A phenylalanine on a helix of a nucleotidyltransferase domain protein from Rhodobacterales marked the target site, which also took in leucine-rich strands and several charged side chains.

Target sequence: MQLQADKAKEMKMVSKGAELRAQHADLDRLVVLCQSELSAVQVWLFGSRARGDHHANSDFDILAILPDDAPDAAEDPITVFLLRRRSGLHADLLVARLTDFEGARDTVNTISFIVHREGVRLDV

Starting minibinder, 63 residues: SDLDTIRRDKKRAREIIAETKNPRKKKRFAKILEVTLAVSSIPLKLFFLKYLISLHAFRGPNN

Predicted complex (target, then binder):
Amino acid sequence: MQLQADKAKEMKMVSKGAELRAQHADLDRLVVLCQSELSAVQVWLFGSRARGDHHANSDFDILAILPDDAPDAAEDPITVFLLRRRSGLHADLLVARLTDFEGARDTVNTISFIVHREGVRLDV
Amino acid sequence: SDLDTIRRDKKRAREIIAETKNPRKKKRFAKILEVTLAVSSIPLKLFFLKYLISLHAFRGPNN
């Protein structure tokens, strides 16, 4: 069934995510900071490092999913920038509220569309 | 170049602000652009502009 296939894909992405965090201490730090400081309910890797076509010096494209009731301050660009800097990771960190992330799941040309299909979960 | 990217993304940010009708969203985008214009750091400008444009892109079926 399609639901079983989707679940199997999620489990596979979890294993890849745990491996990447073990390999990159600064990535692990960023995920922990997103969870502790932003209350992120999901954290995703996307872009070239999720696809596997990256260079050794490629930035990590990271998306942190916030609860819908997160304060506006959690979306502030300065907050997000400083969190990334504290991790030490060369990353582009973005945030999105859960309803917006799920609502754009099937809208082509959105980051939500890409992440739902090719992203690697980092929070599990 | 980074300066060309900044010029293009500032133009896009202004378009996003102009087309945004929700007052809370419009105010938030305008604040991000204001901060972007105030900082002198090219890496910070690039980060903030990409962030603004990406936030707009998550507005899926908002209408």

All structures and outcomes were computed rather than measured, each effect coming from a comparison of predicted interfaces.

Mutant 1, R28Y in the binder's second helix with A57L in its third, was computed to be unfavorable against the start. Neither design could be placed reliably on the target, so contacts offered no explanation.

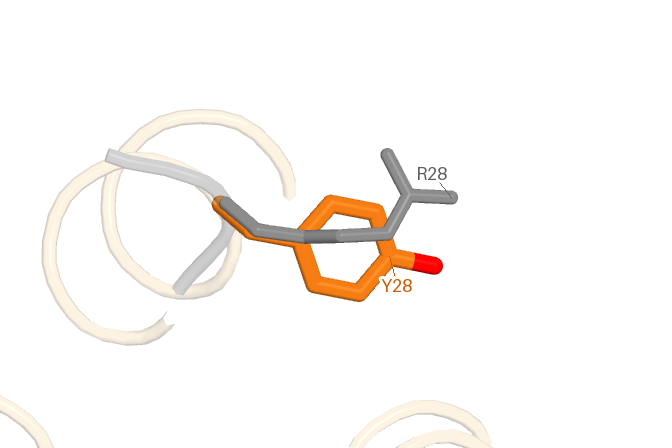
R28Y, with the old binder laid onto the new pose, the old side chain gray and the new orange; target residues, blue elsewhere, are too distant to appear. These views use one predicted model apiece and draw its polar contacts as dashes; the text counts only contacts that most of the models share.

Mutant 2 paired Y51L with A57Y in the third helix and was predicted to be unfavorable. Its position on the target remained uncertain.

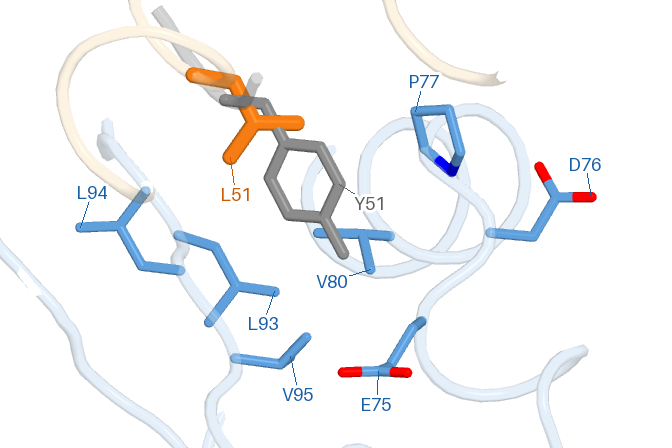
Y51L near target Pro77, Val80 and Leu94.

For mutant 3, Y51R with S54L, the computed effect was again unfavorable. No dependable binding arrangement emerged, and the start remained the working design.

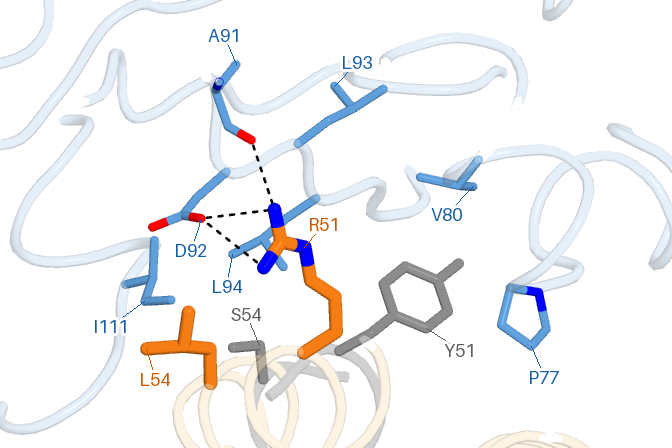
Y51R and S54L with target Val80, Asp92 and Leu94.

Mutant 4, F58L with R59F, was computed to be strongly favorable and became the working design. The complex was now well defined. At the end of the binder's third helix, Leu58 nestled against target Leu63, Ile111 and Ser112, forming a backbone hydrogen bond with the serine, while Phe59 lay against target Ala96 and Asp100. A compact leucine beside a nonpolar ring probably suited this largely hydrophobic patch, though neither change was tested alone.

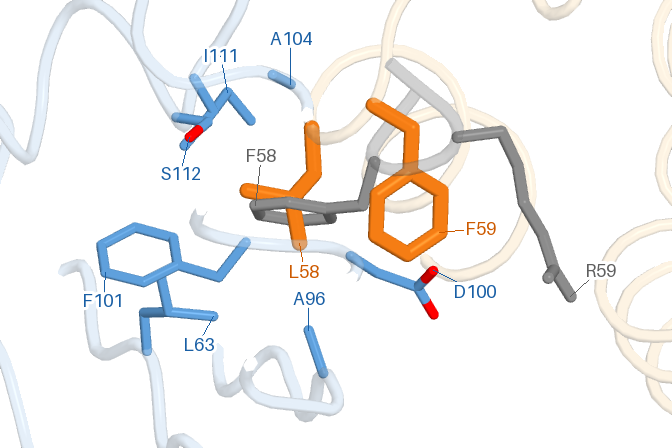
F58L and R59F among target Leu63, Ala96, Asp100, Ile111 and Ser112.

In mutant 5, L44E and F48L were together computed to be strongly unfavorable. Both original residues met target Phe81 from the third helix. Binder Glu44 still did, but Leu48 kept only target Pro77, losing Ile78 and Phe81. The smaller side chain, or a charge beside the target's ring, could have been responsible.

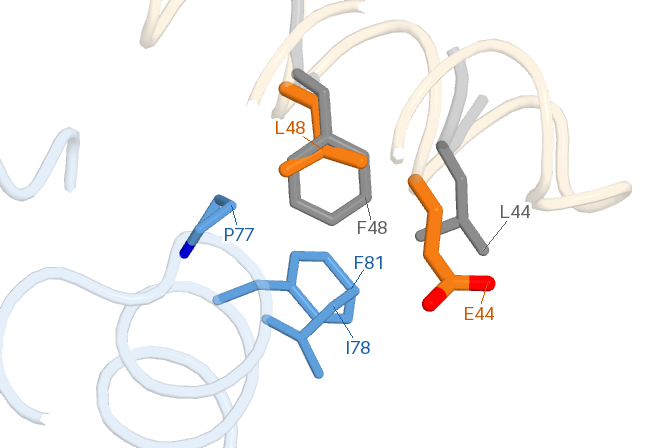
L44E and F48L facing target Pro77, Ile78 and Phe81.

Mutant 6, F47Y with F59L, came out essentially neutral and was not kept. Binder Tyr47 held target Phe81 but lost Arg84, and Leu59 held target Asp100 but lost Ala96. Those lost contacts appeared dispensable, although binder Lys31 newly reached target Pro77 and may have compensated.

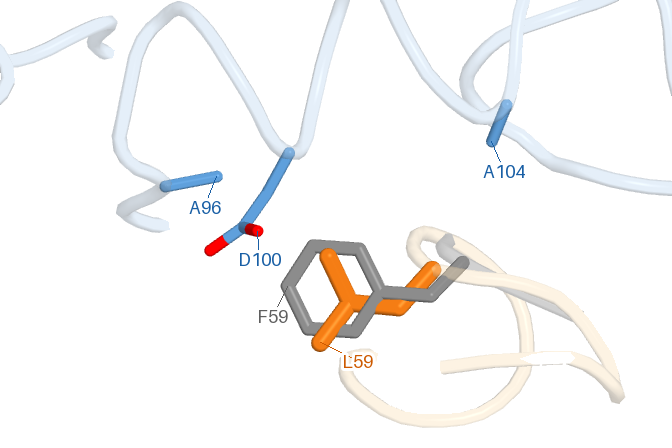
F59L beside target Ala96, Asp100 and Ala104.

Combining F48L with L58M in mutant 7 gave a strongly unfavorable prediction. Binder Met58 preserved the leucine's contacts and added target Leu94, whereas Leu48 again fell short of target Phe81. This pointed toward the missing aromatic ring, without clearing methionine.

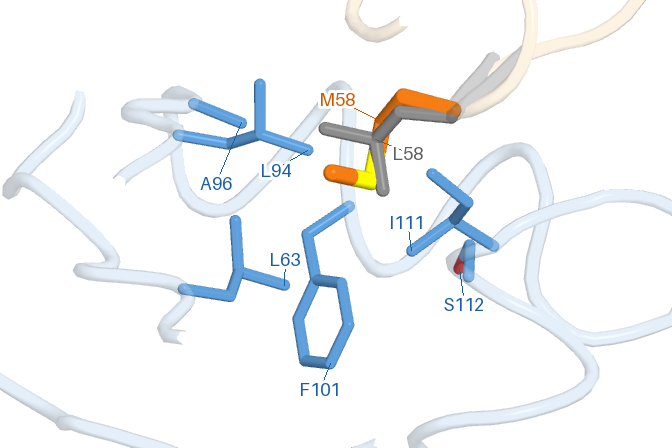
L58M among target Leu63, Leu94, Ile111 and Ser112.

Mutant 8 carried I32N and A57M and was computed to be very unfavorable. Binder Asn32 still touched target Pro77, and Met57 target Ile111, but the binder's Arg28 and Tyr51 lost their hydrogen bonds to the target Val95 backbone. A polar amide against proline may have been costly, though the contacts did not settle the cause.

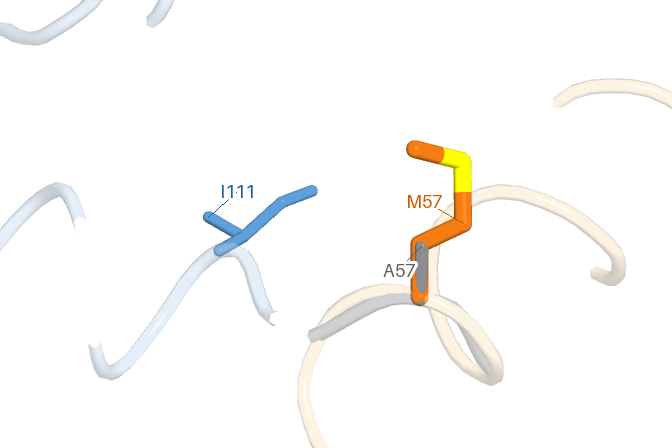
A57M next to target Ile111.

The computed effect of F47V with F59V, mutant 9, was unfavorable. Binder Val47 kept target Phe81 but lost Arg84, and Val59 traded target Ala96 for Ala104. Similar losses had been tolerated in mutant 6, so valine's short reach or poor fit to helices may have mattered more.

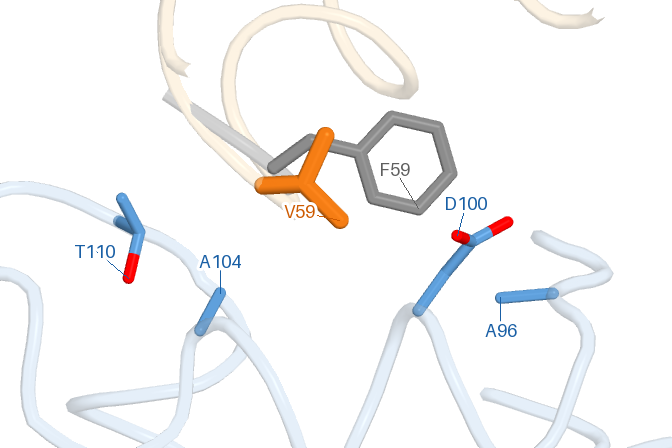
F59V with target Ala96, Asp100 and Ala104.

Mutant 10, F48K with S54A, was predicted to be unfavorable by a wide margin. Binder Ala54 still met target Leu94, but Lys48 only grazed target Pro77 and Ile78 and left Phe81 altogether. A charged, flexible chain seemed a poor cover for this nonpolar surface.

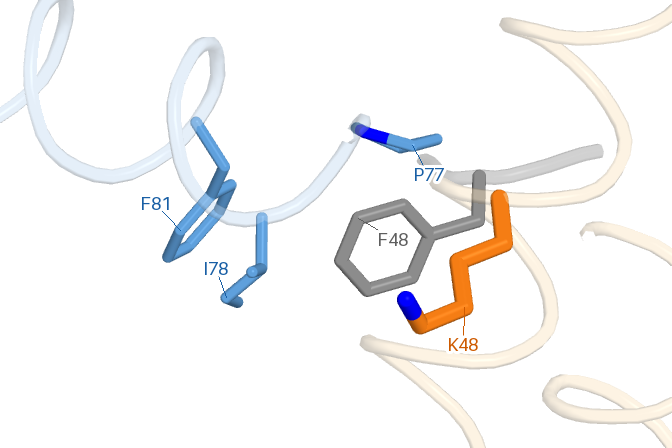
F48K opposite target Pro77, Ile78 and Phe81.

With L58H and F59W, mutant 11 was computed to be strongly unfavorable. Binder His58 lost target Leu63 and Ser112, its backbone hydrogen bond moving to Ile111, and Trp59 retained only target Asp100. Binder Phe48 also came away from target Phe81, suggesting that the added polarity or bulk disturbed the wider interface.

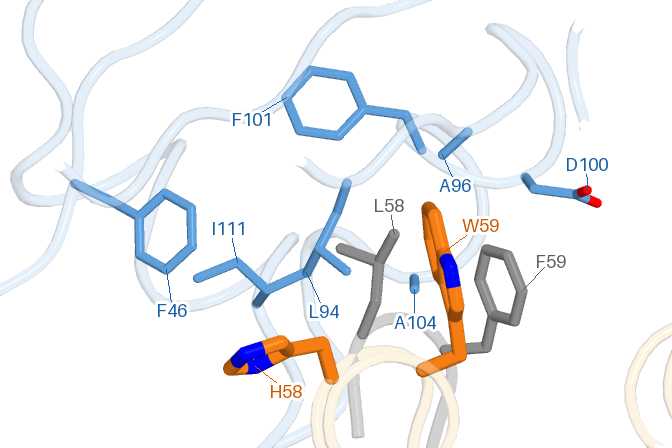
L58H and F59W near target Leu94, Ala96, Asp100 and Ile111.

F47E and A57L, in mutant 12, made no appreciable computed difference and were set aside. Binder Glu47 stayed against target Phe81 and formed a salt bridge with Arg84. Binder Leu57 kept alanine's packing and backbone hydrogen bond with target Ile111, a bond that needs no particular side chain.

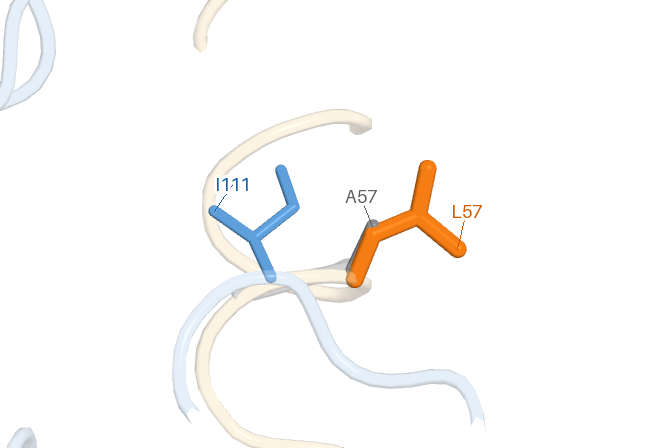
A57L next to target Ile111.

Mutant 13 introduced A57E and L58D, which were computed to be highly unfavorable. The binder, previously seated against target Leu63, Ile111 and Ser112, could no longer be positioned with confidence. Stripping water from carboxylates to fit this hydrophobic patch was probably too costly.

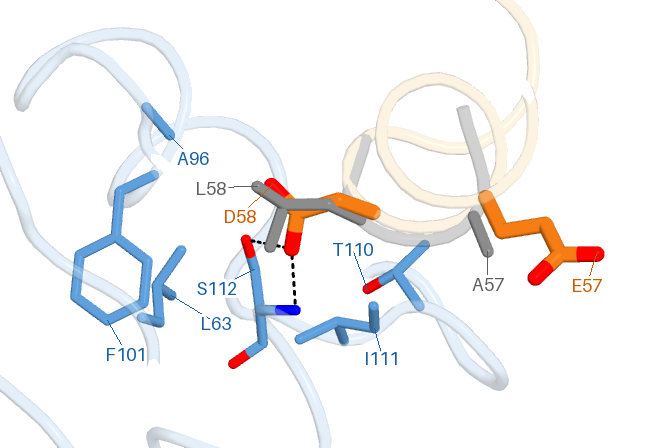
A57E and L58D with target Leu63, Ile111 and Ser112.

For mutant 14, F47N with F59L, the prediction was about level, and the working design stood. Binder Asn47 kept only target Phe81, and Leu59 only target Asp100. Binder Leu58 lost its hydrogen bond to target Ser112, so neither that bond nor a ring at binder position 47 seemed essential.

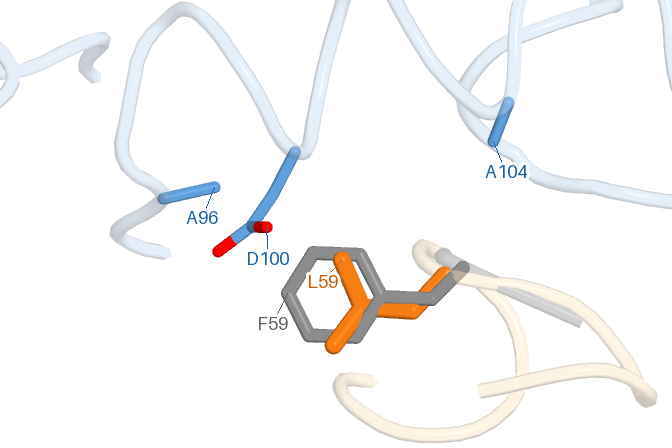
F59L near target Ala96, Asp100 and Ala104.

Mutant 15, Y51E with F59V, was computed to be unfavorable. Binder Tyr51 had rested on target Val80 and Leu94 and hydrogen-bonded to the Val95 backbone, whereas Glu51 merely brushed that surface. Binder Val59 again exchanged target Ala96 for Ala104. Either reduction in nonpolar bulk could have contributed.

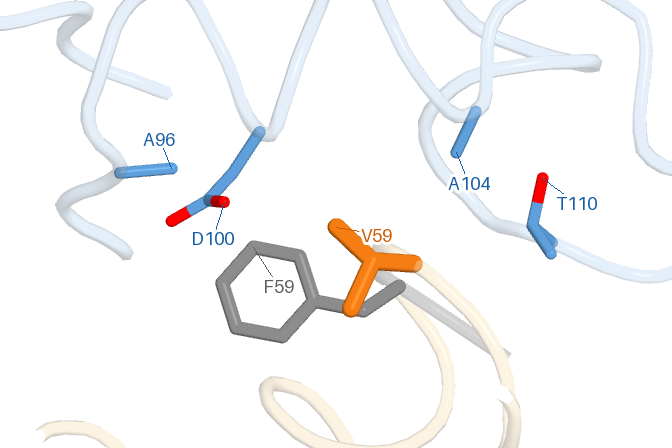
F59V beside target Ala96, Asp100 and Ala104.

R24V with L55K made mutant 16 unfavorable in the calculation. Binder Lys55 gained a salt bridge to target Glu75 and a hydrogen bond to the Val95 backbone, where leucine had made little contact. However, Val24 gave up the arginine's salt bridge to target Asp100, and binder Lys25 lost its own. These losses may have outweighed both the gains and any relief of repulsion from target Arg97.

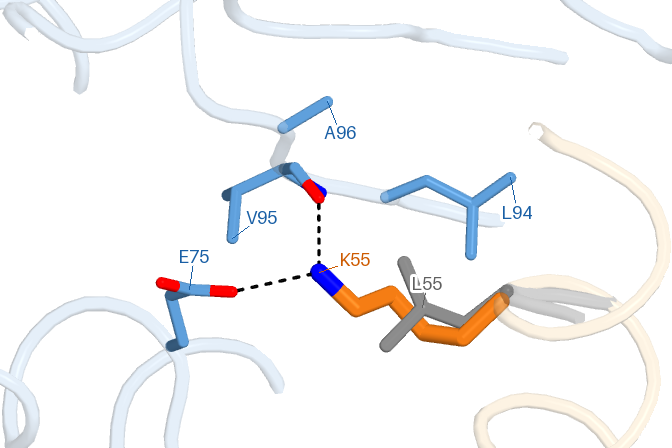
L55K with target Glu75, Leu94 and Val95.

Mutant 17, K31R with F47Y, was computed to be favorable, and both changes entered the working design. In the binder's second helix, Lys31 had hardly reached target Asp76 and Pro77, but Arg31 formed a salt bridge with the first and leaned on the second. Binder Tyr47 kept target Phe81 and lost Arg84, as in the neutral mutant 6. Arginine's longer reach and broad charged tip were thus the likelier cause, although K31R was not isolated.

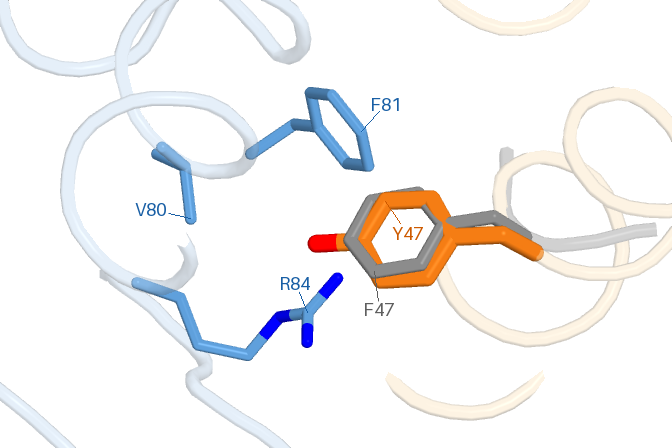
F47Y beside target Val80, Phe81 and Arg84.

In mutant 18, R28K with R31G was computed to be unfavorable against that working design. Binder Lys28 kept the salt bridge to target Glu75 but lost arginine's packing there and its hydrogen bond to the Val95 backbone. Binder Gly31 let go of target Asp76 and Pro77, and may also have loosened its own helix.

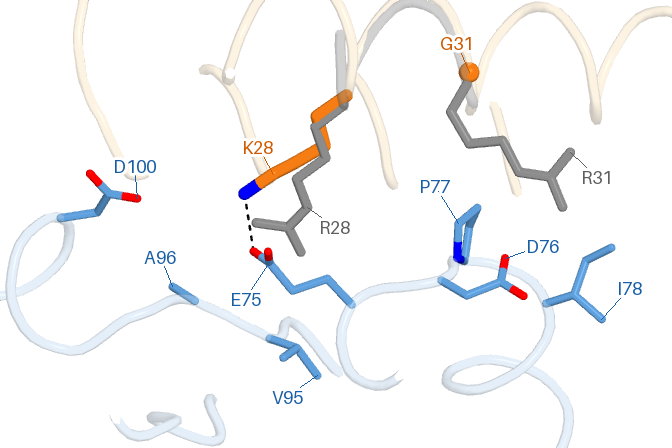
R28K and R31G with target Glu75, Asp76, Pro77 and Val95.

The best design overall was mutant 17, carrying K31R, F47Y, F58L and R59F. It was computed to be far more favorable than the start, with a confidently predicted interface.

Final sequence: SDLDTIRRDKKRAREIIAETKNPRKKKRFARILEVTLAVSSIPLKLYFLKYLISLHALFGPNN

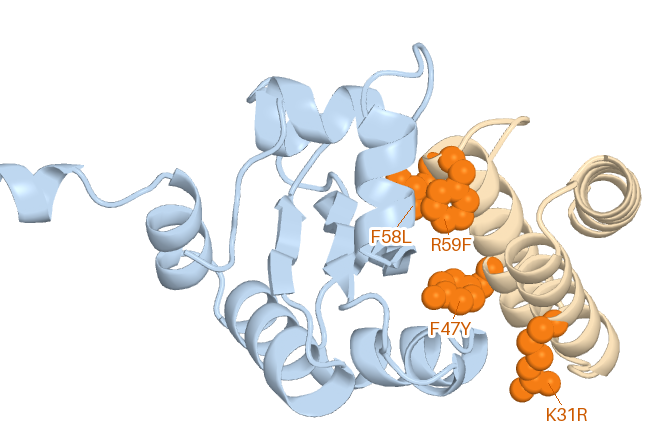
The final complex, with the target pale blue, the binder pale orange and the side chains that differ from the start as orange spheres.

The predictions favored a binder whose third helix offered a hydrophobic face: phenylalanine at 48 for target Pro77 and Phe81, tyrosine at 51 for target Val80 and Leu94, leucine at 58 for target Leu63 and Ile111, and phenylalanine or leucine at 59. On the second helix they favored long basic side chains, with Arg24 and Lys25 meeting target Asp100, Arg28 meeting target Glu75, and Arg31 meeting target Asp76. Binder position 47 accepted aromatic or polar residues, and 57 accepted alanine or leucine.

With the caution that every change was tested in a pair, the predictions argued against replacing binder Phe48 or Leu58, placing acids at 44, 51, 57 or 58, making 32 polar, using valine or tryptophan at 59, or removing the arginines that met the target's acidic residues.